User: The target is a cupin type-2 domain-containing protein.

Target sequence: MEYEVVDTDSVAEIEMAGIDQFPAGHKQLTAALGLDETHVNVWRYESGDSTAFHAHREQEEVFYVLEGEFEVTLGDPEDPETRRIGPGSAYAAGPEVGHGHEYLGDDEGLVLAIGAPPVDDTFRDPETL

Starting binder: MTREELEEIAAKYEFDSKEAVEKFSEEVADERSEDVAEKNGLDEDAVYKELSEFREKLLKKKFKDKDFDLDDTSEEISEMKQQFVSAFVIFFQ

This is the structural model for those sequences.
């Protein structure tokens, strides 16, 4: 595409509430903006929700906290680093780097997620490599 | 495997029974694990294990202590198809 502008309030949300270690829903800005080179999503979290610890074979990911407090888990699944972050903070994970985050509140969390290249290469068990 | 390809698989099933949803999700788990593993140099058995565990969680969530209501509207059935397709799409994002 050449260019596009959307209001995220006008983008339909896909709800997945109640699945453990999974966000409550998301808005697929990849499709709404017609992106060819990146994945972009806004993920919504409710109490107890998380993005489970995972890695990508090739994709680099960036997460920017829009709303709420999160605990981020990074690195080696057997000895990870943890860090609390809130609105205005971001983290990134390169290929094969384990990462995930859990929403710490009881209202609503929002995270902007950006990944490139636009591949679906997630794995959760390091032995999958 | 694109969302469109997953929707094509979903179109083969009526989603009017638990058995239909179970067969749909089994076919998706088989085909997506093969596709993901091949495209990304991952072990297919390990990817399938991850997808199968997720499939079990999703089915339990949707059918916990309930059978399908035979009077469900086409809108409700279509929404459930979209929710299942989306779950399998976002699992690898």
């Amino acid at each position: 595409m050449e260019y596009e502008v959307v209001d995220t309030d006008s983008v339909a949300e896909i709800e997945m509430a109640g699945i453990d270690q999974f966000p409550a829903g998301h808005k697929q800005l990849t499709a709404a903006l017609g992106l060819d080179e990146t994945h972009v999503n806004v993920w919504r979290y409710e109490s107890g929700d998380s993005t489970a610890f995972h890695a990508h074979r090739e994709q680099e990911e960036v997460f920017y906290v829009l709303e709420g407090e999160f605990e981020v888990t990074l690195g080696d699944p057997e000895d990870p680093e943890t860090r609390r972050i809130g609105p205005g903070s971001a983290y990134a994970a390169g290929p094969e780097v384990g990462h995930g985050h859990e929403y710490l509140g009881d209202d609503e969390g929002l995270v902007l997620a950006i990944g490139a290249p636009p591949v679906d290469d997630t794995f959760r068990d390091p032995e999958t490599l | 495997m694109t969302r469109e390809e997953l929707e094509e698989i979903a179109a083969k099933y009526e989603f009017d029974s638990k058995e239909a949803v179970e067969k749909f999700s089994e076919e998706v788990a088989d085909e997506r694990s093969e596709d993901v593993a091949e495209k990304n140099g991952l072990d297919e058995d390990a990817v399938y294990k991850e997808l199968s565990e997720f499939r079990e969680k999703l089915l339990k969530k949707k059918f916990k202590d309930k059978d399908f209501d035979l009077d469900d509207t086409s809108e409700e059935i279509s929404e459930m198809k979209q929710q299942f397709v989306s779950a399998f799409v976002i699992f690898f994002q």

Expert: All structures and binding changes here are computed by a model that evaluates predicted interfaces, and none is measured.

User: The first round is K57Q/I90F. Binder Lys57 has no steady contact, while Ile90 sits against the target's Phe22, His26 and Trp43. What happens?

Expert: Predicted binding is stronger, and this becomes the baseline. Phe90 keeps those partners and adds target Met16 and Pro23, while Gln57 meets target Ile19 and hydrogen-bonds to the Asp20 backbone. The larger ring plausibly fills the aromatic patch better, though either replacement could be responsible.

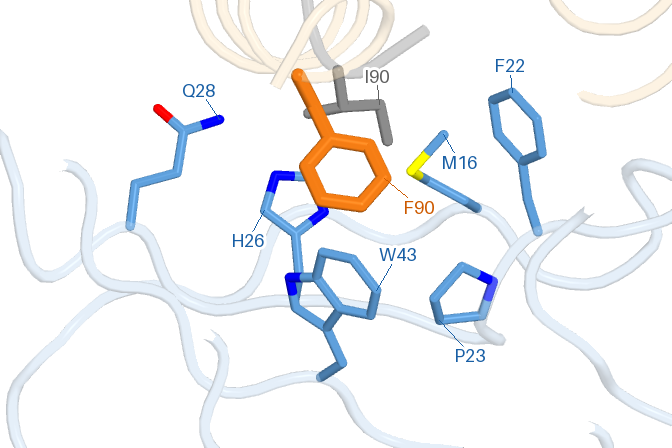
I90F beside target Phe22, His26 and Trp43, with the old side chain gray, the new one orange and target residues blue. Each close-up shows one of several predicted models, with close polar atoms joined by dashes; the description keeps to bonds found in a majority of the models.

User: What about R3H? Binder Arg3 hydrogen-bonds to target Gln28.

Expert: Computed binding goes down, so Arg3 stays. His3 finds no lasting partner, probably because it lacks arginine's reach.

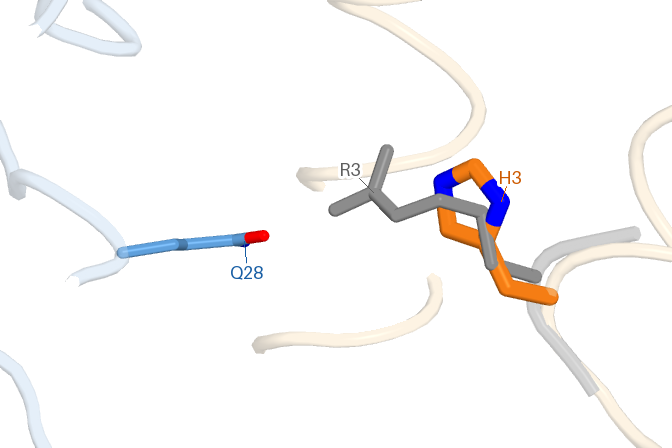
R3H with target Gln28.

User: And N40Y? Asn40, in the binder's second helix, touches target Arg57 and Asp121 and hydrogen-bonds to Arg57 and the Asp120 backbone.

Expert: The predicted effect is strongly negative, and the baseline stands. Tyr40 still touches Arg57 and Asp121 but loses those hydrogen bonds, and binder Arg32 loses its salt bridge to target Asp120. In this setting, the ring seems to disturb a polar network without compensating.

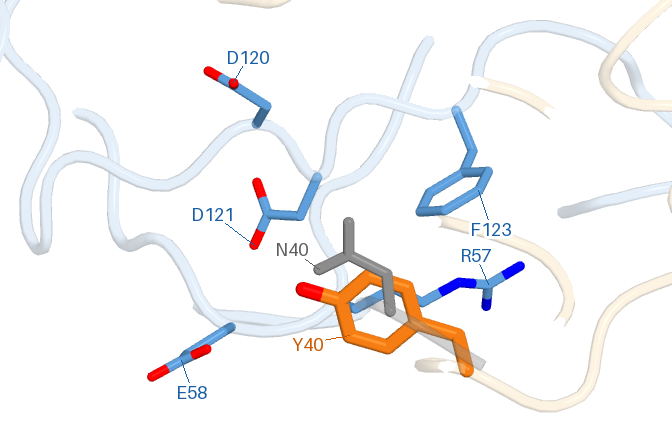
N40Y among target Arg57, Glu58, Asp120 and Asp121.

User: How does R3Y/F90N fare? Binder Arg3 bonds to target Gln28, and Phe90 occupies the aromatic patch.

Expert: It is expected to reduce affinity greatly and is dropped. The model cannot place this binder reliably. A small, polar asparagine probably covers the patch poorly, but losing Arg3 may also contribute.

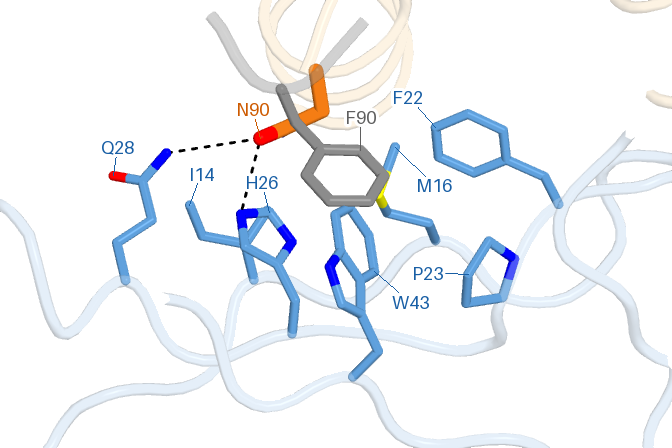
F90N with target Met16, Phe22, His26 and Trp43.

User: What about N40Y/A46K? Binder Asn40 bonds to target Arg57 and Asp120, while Ala46 has no regular partner.

Expert: Predicted binding is much weaker, so neither is kept. Lys46 forms a salt bridge with target Glu127, but Tyr40 again lacks asparagine's hydrogen bonds, and the new charge pair apparently cannot offset that.

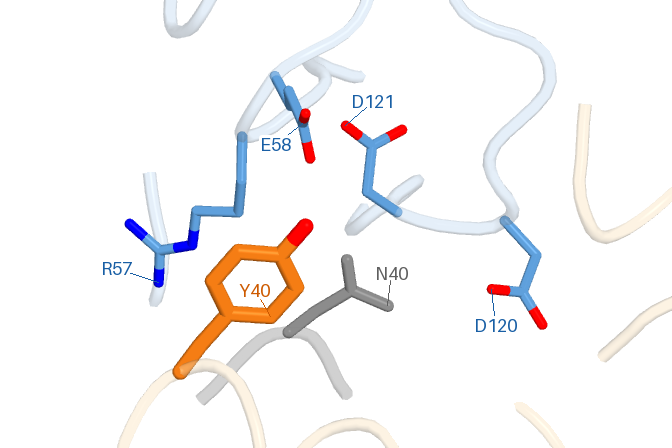
N40Y near target Arg57, Asp120 and Asp121.

User: Next is V36N/Q57H. Binder Val36 grazes target Asp120, and Gln57 contacts target Ile19 and the Asp20 backbone.

Expert: Computed binding falls sharply, leaving the baseline in place. No dependable arrangement emerges, so contacts cannot explain the result. Histidine may be unable to mimic glutamine's flexible amide.

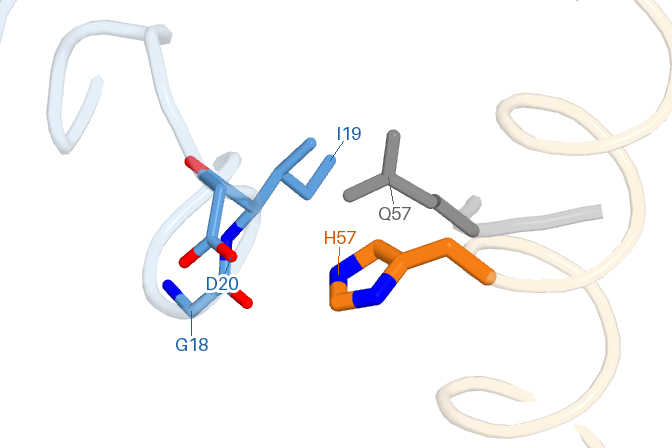
Q57H beside target Gly18, Ile19 and Asp20.

User: And E50D/K61E? In the binder's third helix, Glu50 hydrogen-bonds to the target's Asp125 backbone, and Lys61 brushes target Ala17.

Expert: The pair is discarded, with a large negative predicted effect and an uncertain binding position. Aspartate may be too short, and Glu61 may be repelled by the acidic target loop carrying Glu15 and Asp20.

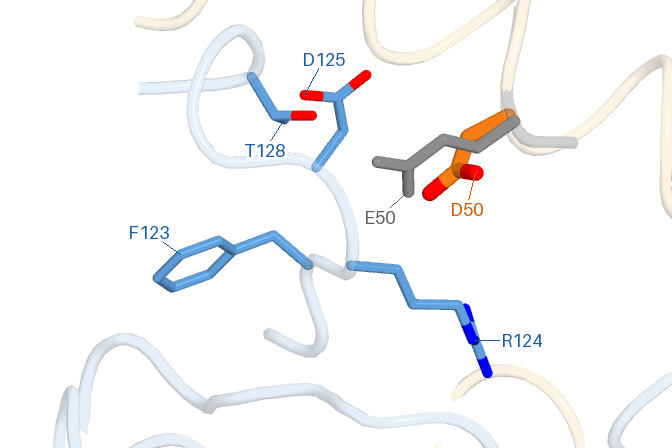
E50D laid onto the earlier design's pose, near target Arg124 and Asp125.

User: What does F91Y/Q93L do? Binder Phe91 lies against target Phe22 and Arg124. Gln93 touches target His39 and hydrogen-bonds to Asn41 and Thr122.

Expert: Predicted binding is far weaker, and both are set aside. The complex is too uncertain to read, though leucine cannot offer a side-chain hydrogen bond to Asn41.

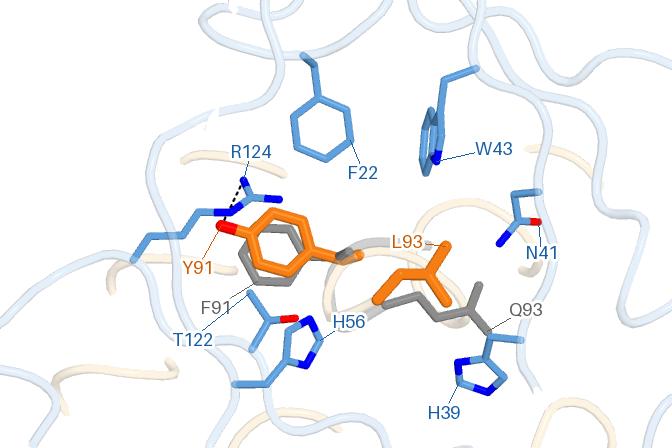
F91Y/Q93L with target Phe22, His39, Asn41 and Arg124.

User: How about E50H/Q93Y? Binder Glu50 bonds to the target's Asp125 backbone, and Gln93 to target Asn41 and Thr122.

Expert: This is expected to reduce affinity substantially, so the baseline holds. Again the placement is unreliable. Rings may fit badly where flexible polar side chains sat, but their effects cannot be separated.

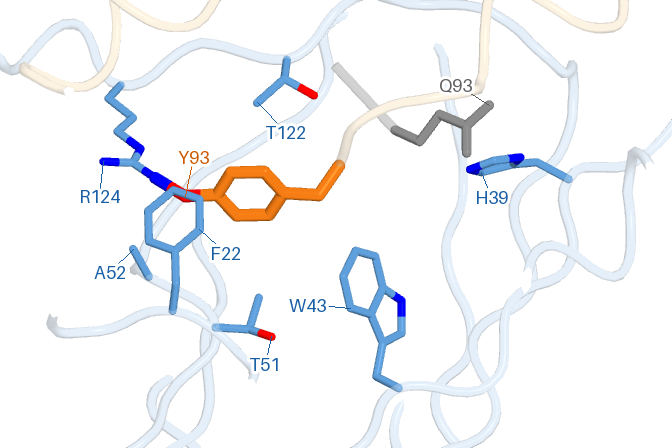
Q93Y near target His39, Trp43 and Thr122.

User: Then F54M/Q83T? Binder Phe54 covers target Met16, Ile19 and Phe22. Gln83 touches target Ile14 and hydrogen-bonds to the Glu13 and Glu15 backbones.

Expert: Computed binding goes down steeply, and neither carries forward. Met54 loses Met16, while Thr83 only skims Glu15. Both probably leave this stretch of the target less well held.

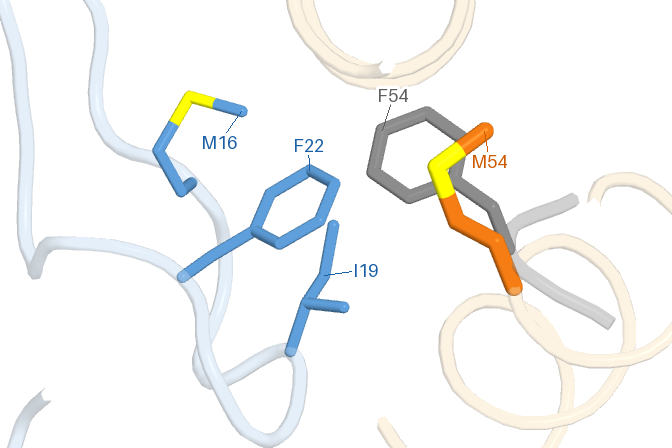
F54M with target Met16, Ile19 and Phe22.

User: What about F90I/F91Y? Binder Phe90 fills the aromatic patch, and Phe91 rests on target Phe22 and Arg124.

Expert: The predicted effect is very negative, so both phenylalanines stay. Tyr91 adds a hydrogen bond to Arg124, but Ile90 gives up target Met16 and Pro23 while picking up Ile14. That fits a preference for a ring at binder position 90, without clearing Tyr91 of blame.

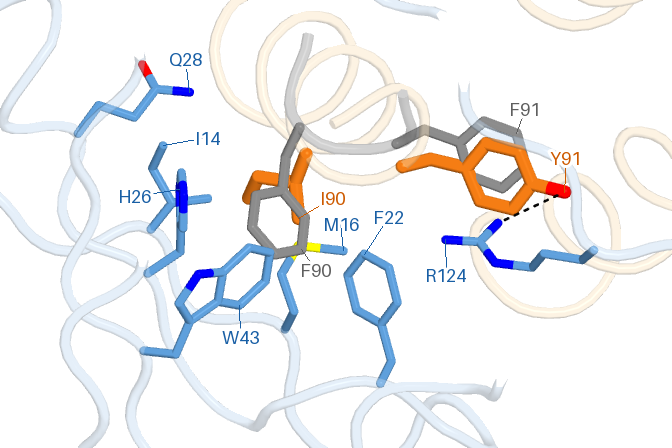
F90I/F91Y with target Ile14, Met16, Phe22 and Arg124.

User: And Q83Y? Binder Gln83 touches target Ile14 and bonds to the Glu13 and Glu15 backbones.

Expert: It is expected to enhance affinity and joins the baseline. Tyr83 keeps the Ile14 contact and the Glu15 bond, though not the Glu13 bond. Salt bridges appear from binder Glu50 to target Arg124 and from binder Lys61 to target Glu15. The ring may seat better against Ile14, helping those pairs align.

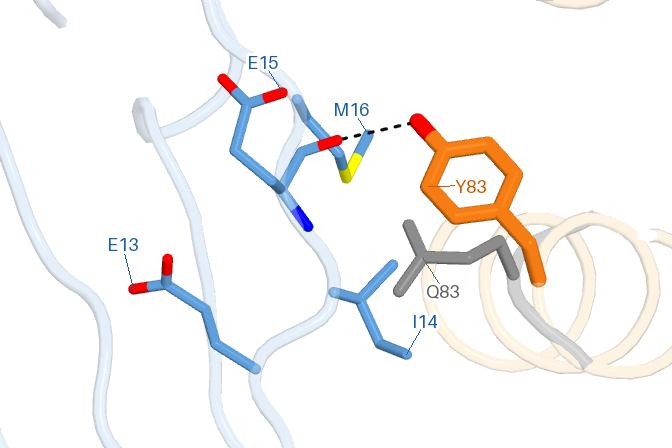
Q83Y beside target Glu13, Ile14 and Glu15.

User: What happens with F92T? Binder Phe92 leans on target Asp120, and its backbone hydrogen-bonds to target Thr122.

Expert: Predicted binding is weaker, and Phe92 remains. Thr92 still touches Asp120 but loses the Thr122 bond. A branched threonine may shift the backbone at the helix's end.

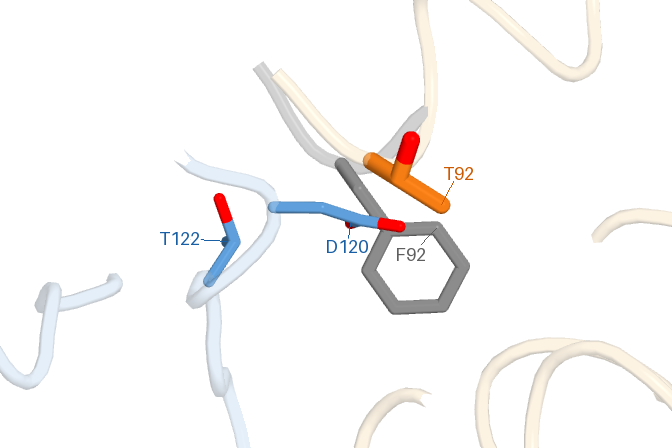
F92T with target Asp120 and Thr122.

User: How does E50L/F90M fare? Binder Glu50 pairs with target Arg124 and bonds to the Asp125 backbone, while Phe90 sits in the aromatic patch.

Expert: Computed binding drops a long way, and the baseline is unchanged. Leu50 touches Arg124 but makes neither polar link. Met90 shifts toward target Ile14 and Gln28, leaving Phe22 and Trp43. Hydrophobicity alone seems insufficient, although the replacements cannot be judged separately.

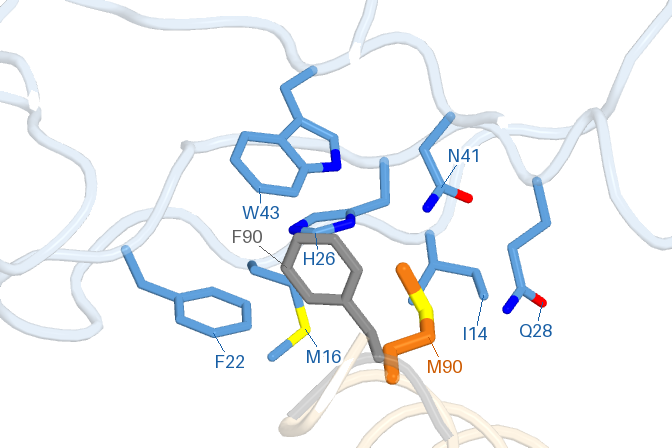
F90M among target Ile14, Phe22, His26, Gln28 and Trp43.

User: Next is N40Y/F91A. Binder Asn40 bonds to target Arg57 and Asp120, and Phe91 contacts target Phe22 and Arg124.

Expert: The predicted effect is heavily negative, so this is dropped. No trustworthy complex forms in the model. Alanine may leave a gap beside Phe22, on top of any cost from Tyr40.

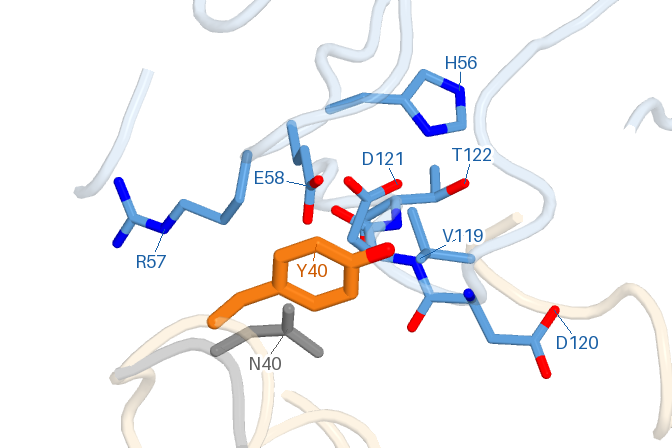
N40Y laid onto the earlier design's pose, near target Arg57, Asp120 and Asp121.

User: And R3L/F90S? Binder Arg3 reaches target Gln28, and Phe90 spans the patch from Met16 to Trp43.

Expert: Predicted binding is much weaker, and neither is retained. Leu3 has no stable contact, and Ser90 reaches only target Phe22, probably leaving much of the patch uncovered.

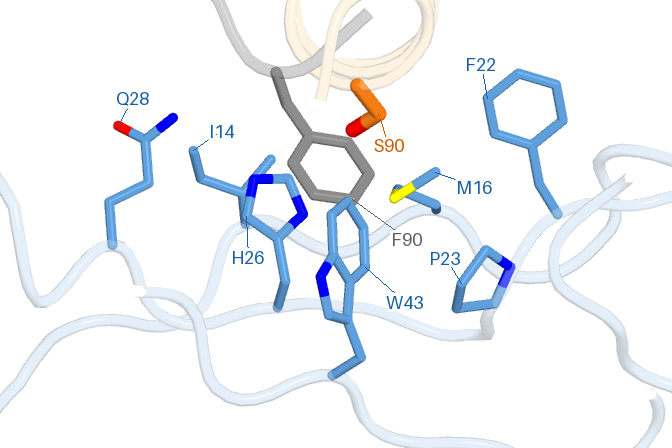
F90S with target Met16, Phe22, His26 and Trp43.

User: What about L42S/F91E? Binder Leu42 rests on target Phe123, and Phe91 on target Phe22 and Arg124, with a backbone hydrogen bond to the latter.

Expert: This is expected to reduce affinity, so the baseline stays. Glu91 gains a salt bridge to Arg124 but loses the backbone bond, and Ser42 hardly reaches Phe123. The charge pair apparently does not repay the lost nonpolar surface.

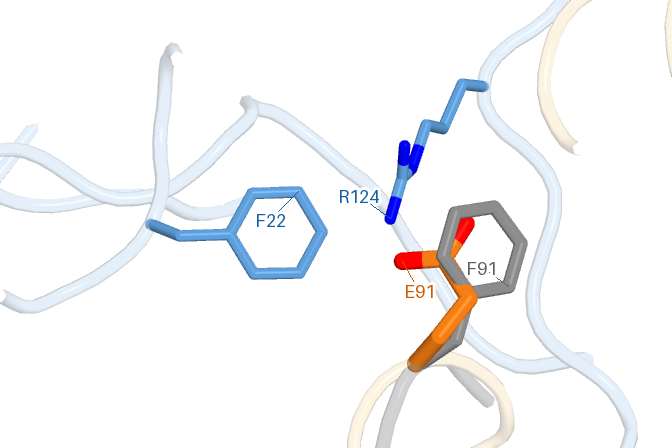
F91E between target Phe22 and Arg124.

User: Then E50Q/Q93A? Binder Glu50 links to target Arg124 and Asp125. Gln93 touches target His39 and bonds to Asn41 and His56.

Expert: Computed binding goes down markedly, and both are discarded. Gln50 touches Arg124 without the salt bridge or the Asp125 bond, and Ala93 makes only a backbone bond to target Thr122. Losing these polar anchors is the likely cause.

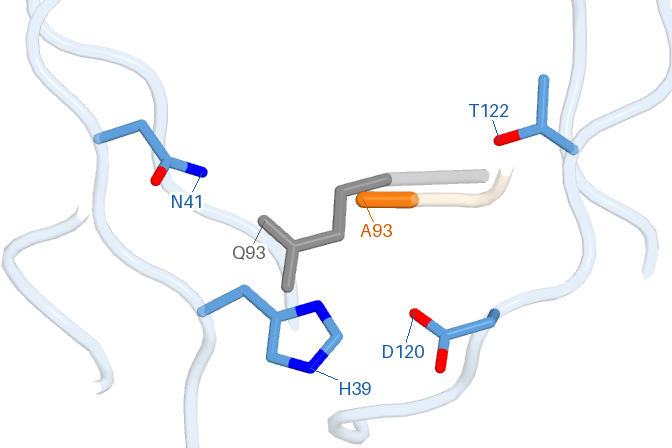
Q93A near target His39, Asn41 and Thr122.

User: How about N40Y/F91M? Binder Asn40 bonds to target Arg57 and Asp120, while Phe91 lies against target Phe22 and Arg124.

Expert: Predicted binding is stronger, making this the new baseline. Met91 preserves phenylalanine's contacts. Tyr40 now reaches target Glu58 and Phe123 as well as Arg57 and Asp121, and hydrogen-bonds to Glu58, which also pairs with binder Lys39. Tyr40 fared badly before, so its value seems to depend on context. Flexible Met91 may let the binder settle differently, but it never appears alone.

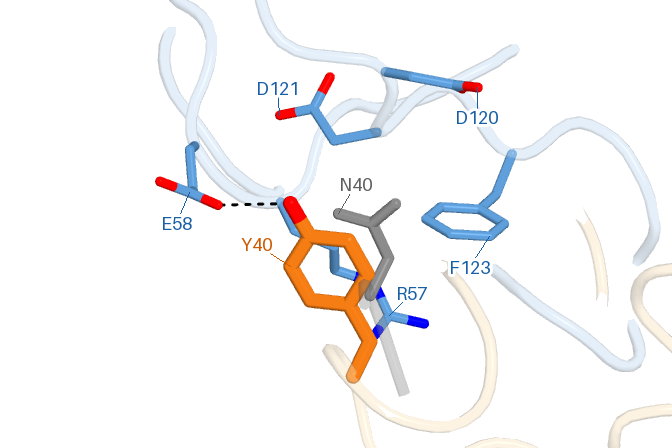
N40Y among target Arg57, Glu58, Asp121 and Phe123.

User: Which design comes out best, and what does this target want?

Expert: The best carries N40Y/K57Q/Q83Y/I90F/F91M. Its predicted binding is far stronger than the starting binder's, with a confidently modelled interface.

Final sequence: MTREELEEIAAKYEFDSKEAVEKFSEEVADERSEDVAEKYGLDEDAVYKELSEFREQLLKKKFKDKDFDLDDTSEEISEMKQYFVSAFVFMFQ

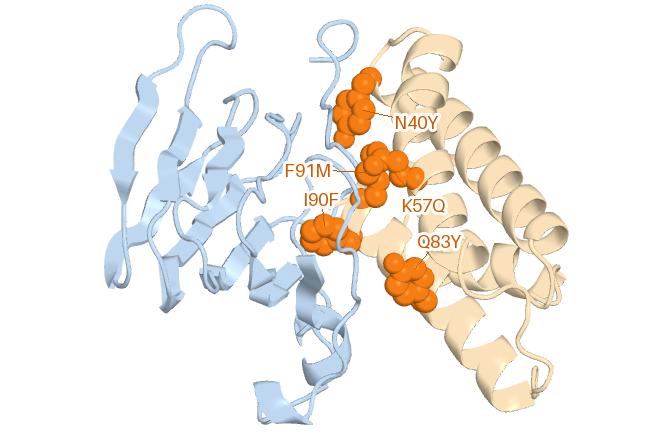
The whole final complex, with the target pale blue, the binder pale orange and side chains that differ from the start as orange spheres.

The predictions favor aromatic binder residues at position 90, against target Met16, Phe22, His26 and Trp43, and at 83, beside target Ile14. Phenylalanine is also preferred to threonine at 92. The best design keeps nonpolar Phe54 and Met91 against target Phe22, and Leu42 against target Phe123.

Around these, they favor long polar binder side chains: Arg3 for target Gln28, Glu50 for the target's Arg124 and Asp125, Gln57 for its Asp20 backbone, Lys61 for its Glu15 and Gln93 for its Asn41. Binder Tyr40 is favored only in the design that also has Met91 and Tyr83. Much of this evidence comes from paired replacements, so individual preferences are tentative.

The predictions argue against shrinking the binder's nonpolar anchors, removing its hydrogen-bonding groups, or counting on a new salt bridge to make up for either.